Biochemist: The target is a cyanophage baseplate Pam3 plug gp18 domain-containing protein from Xylella fastidiosa: MRQIPVDSSPYQTQSFQMAGDALRLILRWNPVPCCWSMDLYTATLDQPVAQGVPLVVGVPLLWRRPVDYFFWLTDESGLEMDPMRQQDLGERCLLFVGLKRDVRP

The starting nanobody, numbered sequentially, is: EVQLVESGGGLVQAGGSLRLSCAASGFTFSDDDMGWYRQAPGKQRVVVASISRYGNTDYANSVKGRFTISRDNAKNTVYLQMNSLKPEDTAVYYCARFYLEGGRMRSSWGQGTQVTVSS

The predicted pose of the binder on its target:
């Protein structure tokens, strides 16, 4: 599992390599529904892998998509609460990426 | 009962080396990813290195080229070889296990071992 450096900025991007893919991740705070979401693109061709994926704690994000990787959002308080406030991302909730083949279902 | 027990921490001068060990029990060690994390005083716990059940490794940028994670499935043990230590490496180091259970990501953590790097 690799940690993605995130903070509470309401719009942020990250670029990284995973499973041989160059990826661009966009994180957005949505103030009306009070939730964080992510969009994921291939950085080389800017093609969408996933759009508007809600950041929820505990479940492997993108697990059912036809890609070799997934994302995992933690709650460091241990209460497994989704990030319902803008400041929740980056301190209480941390984001990780990993390979599906490295985690036993 | 799952147990992860870290050892090998201590006080070392900058430029020195330490090897951390994590003895695992209560689960099928060869089936799970393992990792090393650290927490410096007043800071959040961050990943240092990870190793998959197949031996694939990943490292934080701050430790690449200095630290090496490895596993010995026959001994149910994961190791962290730490070379060229810096004062910034001072932290409590934790061993961690990651797995899926009921469709949710789970982790198990050890109690930690202190590493102190003096200048």
């Amino acid at each position: 599992m690799r940690q993605i450096p995130v903070d509470s900025s309401p719009y942020q991007t990250q670029s990284f390599q995973m499973a041989g893919d160059a990826l661009r991740l966009i994180l957005r705070w949505n103030p009306v529904p009070c939730c964080w979401s992510m969009d994921l693109y291939t950085a080389t061709l800017d093609q969408p892998v996933a759009q508007g994926v809600p950041l929820v704690v505990g479940v492997p994000l993108l697990w059912r998509r036809p890609v070799d990787y997934f994302f995992w959002l933690t709650d460091e308080s241990g209460l497994e609460m989704d990030p319902m406030r803008q400041q929740d991302l980056g301190e209480r909730c941390l984001l990780f990426v990993g390979l599906k083949r490295d985690v036993r279902p | 009962e799952v147990q992860l027990v870290e050892s090998g921490g201590g006080l070392v001068q900058a430029g020195g080396s330490l090897r951390l060990s994590c003895a695992a029990s209560g689960f099928t060690f060869s089936d799970d990813d393992m990792g090393w994390y650290r927490q410096a005083p007043g800071k959040q716990r961050v990943v240092v290195a990870s190793i998959s059940r197949y031996g694939n490794t990943d490292y934080a940028n701050s430790v690449k080229g200095r630290f090496t994670i490895s596993r010995d499935n026959a001994k149910n043990t994961v190791y962290l070889q730490m070379n060229s230590l810096k004062p910034e490496d001072t932290a409590v180091y934790y061993c961690a296990r990651f797995y899926l259970e009921g469709g949710r990501m789970r982790s198990s953590w050890g109690q930690g071992t202190q590493v102190t790097v003096s200048s």

Structural biologist: The structures and binding outcomes here are all computed predictions, not measurements.

Biochemist: Does S50F, in the binder's CDR2, favour binding or disfavour it?

Structural biologist: It is predicted to disfavour it. S50 hydrogen-bonds to the backbone of target M1, and with phenylalanine the binder cannot be placed reliably. Losing the hydroxyl or adding bulk could be responsible.

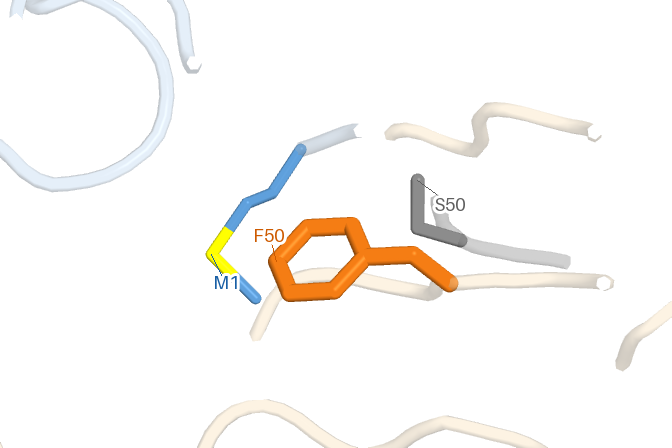
S50F beside target M1, with the old side chain gray, the new orange and the target blue. Each close-up shows one of several predicted models, with close polar atoms joined by dashes; only those that persist from model to model count as bonds in the text.

Biochemist: What would you anticipate from D58K, also in CDR2?

Structural biologist: A decline in predicted binding. D58 forms a salt bridge with target R2, which lysine would probably repel. No dependable complex emerges, so the starting design remains our template.

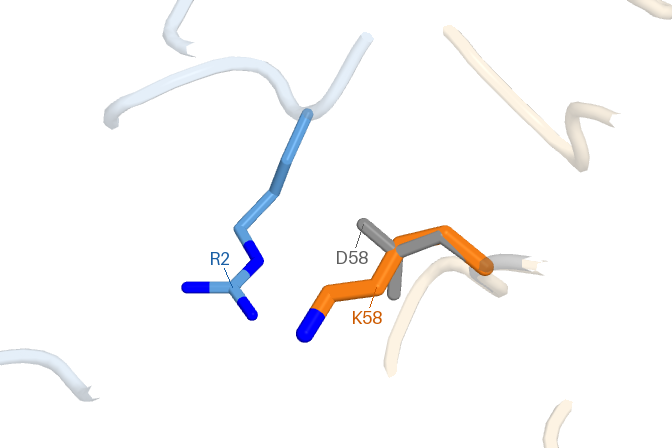
D58K overlaid on the template, near target R2.

Biochemist: Could S107H, in CDR3, boost affinity?

Structural biologist: Yes, the predicted gain is large. Serine only grazes target W72, whereas histidine rests against W72 and T74. The ring may fill spare room, though contacts also change at binder Q44 and S52, leaving the cause uncertain. This candidate becomes the template.

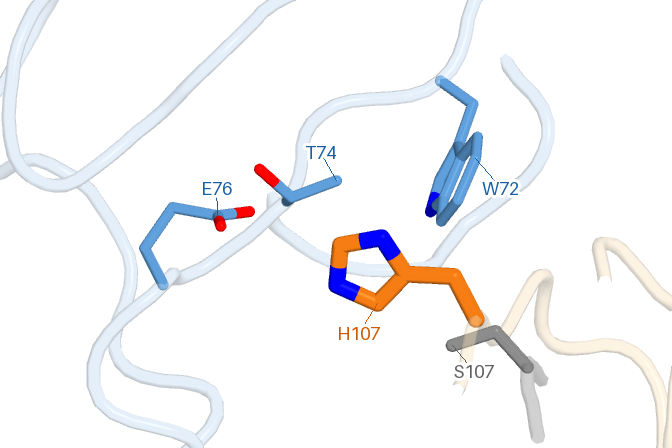
S107H with target W72, T74 and E76.

Biochemist: Tell me whether M105W, in CDR3, leaves binding better or worse than the template's.

Structural biologist: Far worse, in the prediction. M105 nestles against target F70, W72 and V103, its backbone hydrogen-bonded to that of target G58. Tryptophan yields no trustworthy arrangement, perhaps because its rigid rings fit this hydrophobic patch poorly.

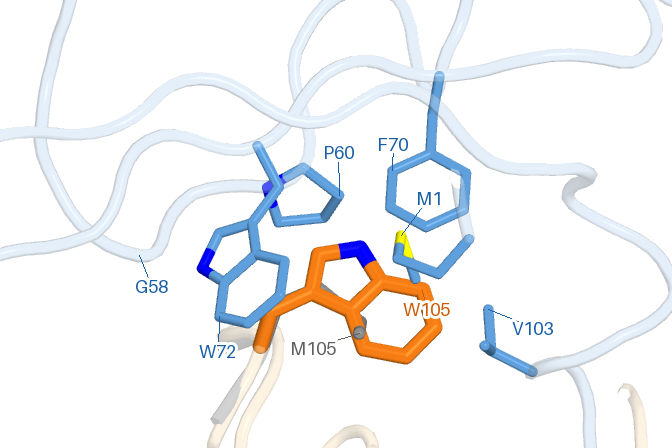
M105W overlaid on the template, among target M1, G58, P60, F70, W72 and V103.

Biochemist: Does R104N, in the binder's CDR3, favour binding?

Structural biologist: It strongly disfavours it, as modelled. The arginine hydrogen-bonds to target V57's backbone, lies against G58 and pairs with E80's negative charge. Short, neutral asparagine presumably cannot do all three, and the binder's placement becomes uncertain.

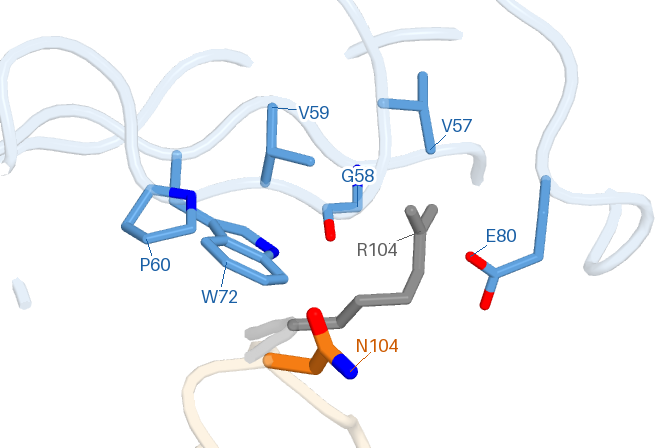
Binder R104N with target V57, G58, V59, P60, W72 and E80.

Biochemist: What would you expect from L100M, in the same loop?

Structural biologist: An improvement in computed binding. In the template, leucine touches target W63 and V103; methionine also reaches P60 and P105, plausibly because it is longer and more flexible. Binder D31 also regains a salt bridge to target R104 seen in the starting design. The swap joins the template.

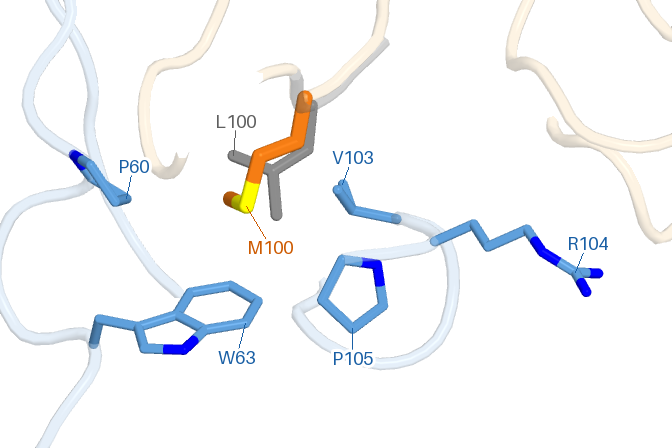
L100M with target P60, W63, V103, R104 and P105.

Biochemist: Could binder R104H raise affinity?

Structural biologist: No, predicted binding drops sharply, and no reliable complex appears. Histidine is shorter than arginine and mostly uncharged, so like asparagine it probably cannot link target V57 and E80.

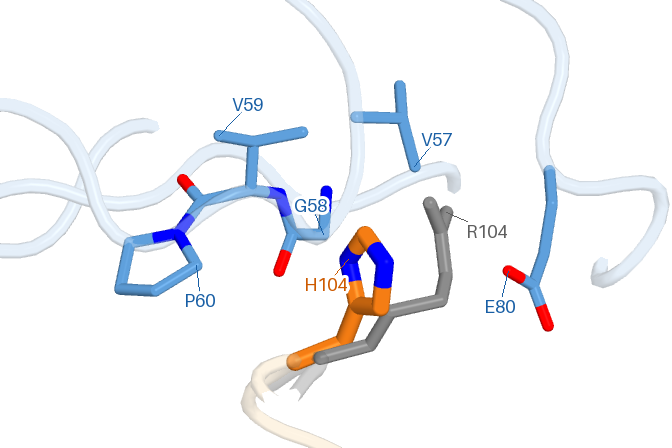
Binder R104H overlaid on the template, near target V57, G58, V59, P60 and E80.

Biochemist: Is binding better or worse with M100F?

Structural biologist: Worse, by prediction. The binder shifts, and the ring meets target M1, F70 and W72, keeping V103 but leaving P60, W63 and P105. New polar contacts form, but binder D31 loses its salt bridge and binder Y37 leaves target F96. The ring seems ill suited to methionine's niche.

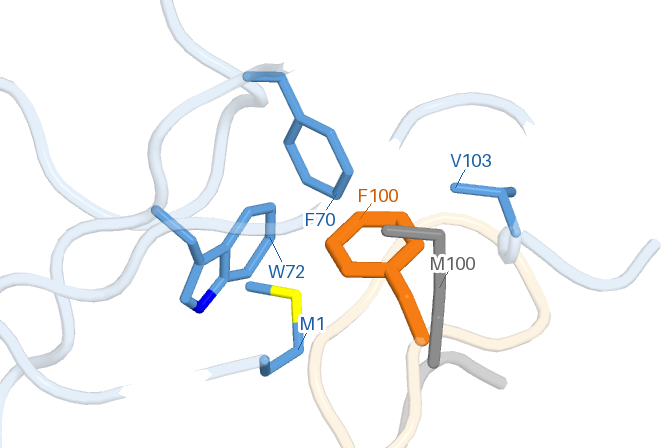
M100F with the template overlaid on the candidate, near target M1, F70, W72 and V103.

Biochemist: Does R106F, in CDR3, favour binding or disfavour it?

Structural biologist: Neither, the predictions suggest. Arginine's salt bridge with target E80 gives way to a glancing contact with W72. That bridge may be dispensable because binder R104 also pairs with E80. The template keeps arginine.

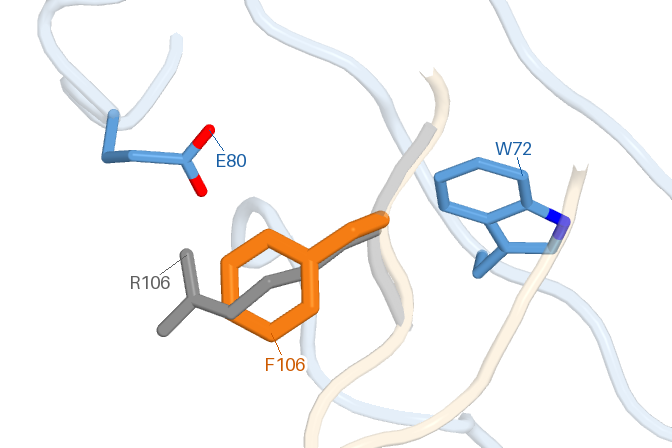
R106F with target W72 and E80.

Biochemist: What outcome would you anticipate for M100V?

Structural biologist: A steep decline in modelled binding, with no convincing placement. Valine is hydrophobic but short and branched, probably unable to span target P60, W63, V103 and P105 as methionine does.

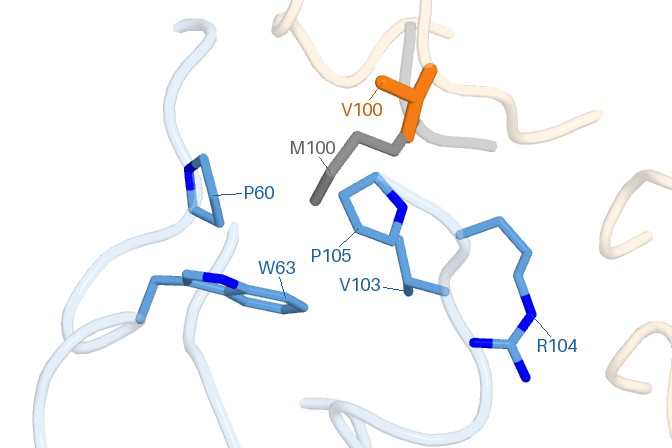
M100V with target P60, W63, V103, R104 and P105.

Biochemist: Could M105F strengthen binding?

Structural biologist: No, it is expected to weaken it. Phenylalanine keeps methionine's contacts, adding target M1 and a backbone hydrogen bond to W72, so the local contacts don't explain the decline. Elsewhere, binder F98 loses its packing against target M1, and binder D58 against target R2, which may be the price of accommodating the ring.

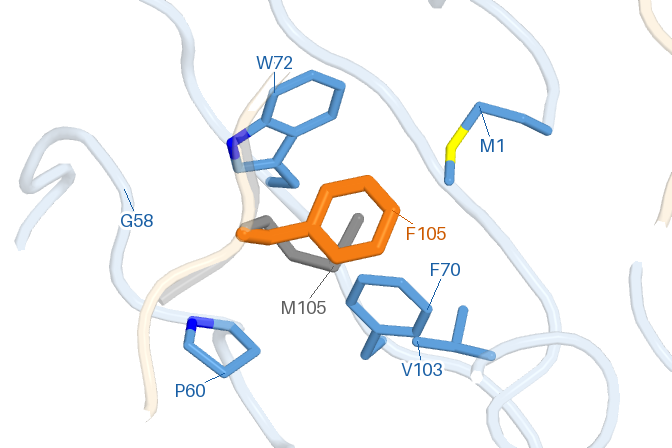
M105F with target M1, G58, P60, F70, W72 and V103.

Biochemist: Does M105L leave binding better or worse?

Structural biologist: Far worse, as computed, and the binding geometry is unresolved. Leucine resembles methionine in size and greasiness, which suggests that the patch at target F70, W72 and V103 prefers a flexible, unbranched shape.

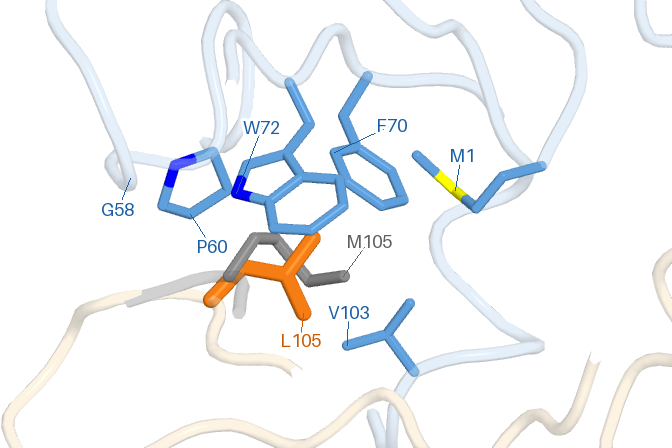
M105L with target M1, G58, P60, F70, W72 and V103.

Biochemist: Does D33I, in CDR1, favour binding?

Structural biologist: It does, according to the prediction. Aspartate sits near target D102, another negative charge, whereas isoleucine fits against target M1 and D102. Trading repulsion for packing probably helps. Binder D58 also gains a hydrogen bond to target M1's backbone, though some other CDR2 contacts go. The template takes this swap.

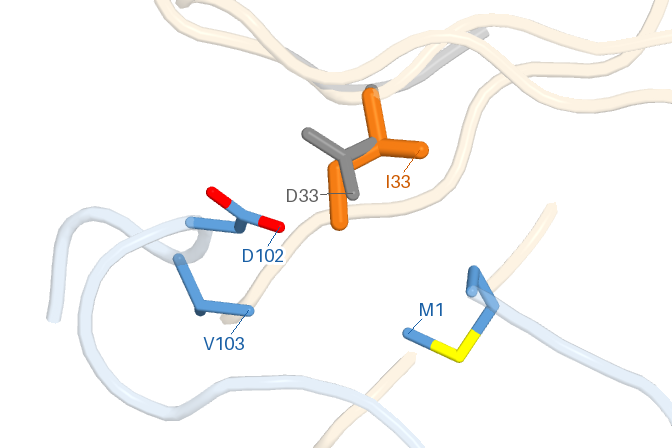
D33I with target M1, D102 and V103.

Biochemist: What would you expect from R106H?

Structural biologist: Essentially no change in predicted binding. Histidine only brushes target W72 and E80, again suggesting that this arginine's salt bridge adds little. The template is unchanged.

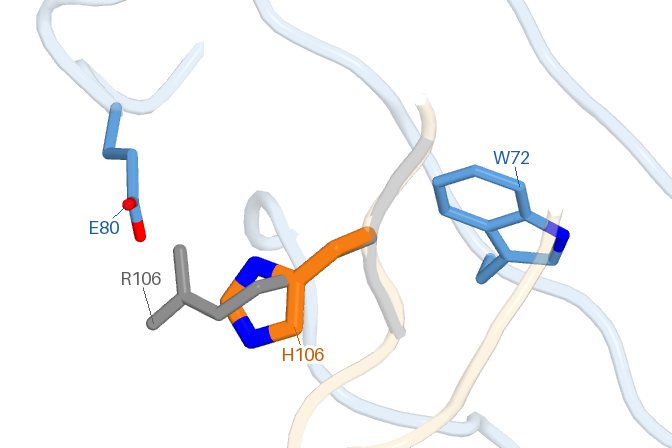
R106H with target W72 and E80.

Biochemist: Could N56D, in CDR2, boost affinity?

Structural biologist: No, modelled binding stays about level. Asparagine hardly reaches target R101. Aspartate forms a salt bridge with it but also lies near target D102, so attraction and repulsion may cancel. N56 stays.

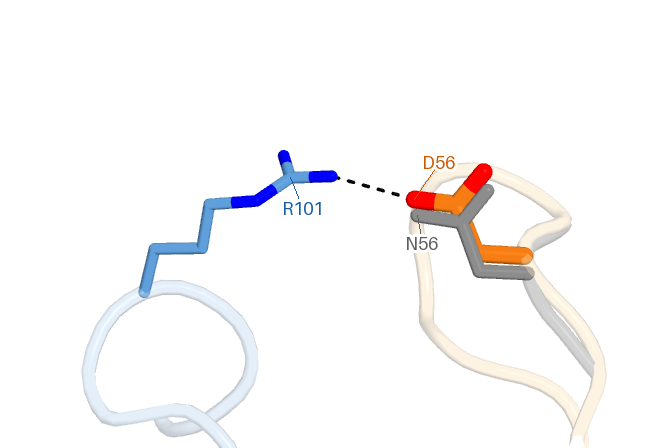
N56D with target R101.

Biochemist: Is binding better or worse with H107S?

Structural biologist: Neither; predicted binding looks about equal. Serine gives up histidine's close packing against target W72 and T74 and its hydrogen bond to E76. The contacts don't explain why undoing a large gain costs so little, though the swaps adopted since may compensate. H107 stays.

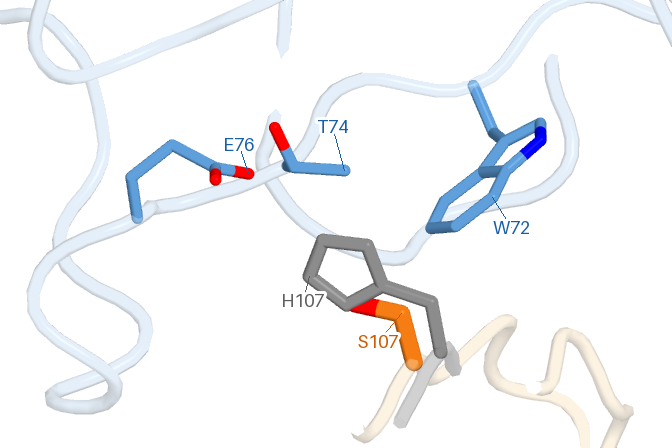
H107S with target W72, T74 and E76.

Biochemist: Which candidate is best overall?

Structural biologist: The one carrying D33I, L100M and S107H, with a confidently modelled interface and far better predicted binding than the start: EVQLVESGGGLVQAGGSLRLSCAASGFTFSDDIMGWYRQAPGKQRVVVASISRYGNTDYANSVKGRFTISRDNAKNTVYLQMNSLKPEDTAVYYCARFYMEGGRMRHSWGQGTQVTVSS

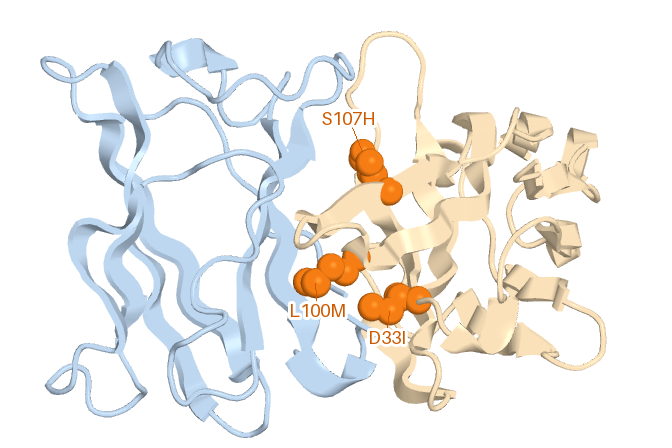
The final complex, with the target pale blue, the binder pale orange and the D33I, L100M and S107H side chains as orange spheres.

Biochemist: What does this target want from a binder?

Structural biologist: The predictions favour an interface carried by CDR3, with two flexible methionines: M100 against target P60, W63, V103 and P105, and M105 against target F70, W72 and V103. The branched and aromatic alternatives all fare worse. Binder position 104 is best served by arginine, long and charged enough to join target V57's backbone and E80.

Elsewhere in the binder, they favour a small hydrogen-bonding residue at 50, an acid at 58 facing target R2, and a hydrophobic residue at 33. Histidine at 107 helps in one background but is dispensable in another, while 56 and 106 tolerate the swaps tried. They argue against a bulky ring at 50, a positive charge at 58, and an acid at 33 beside target D102.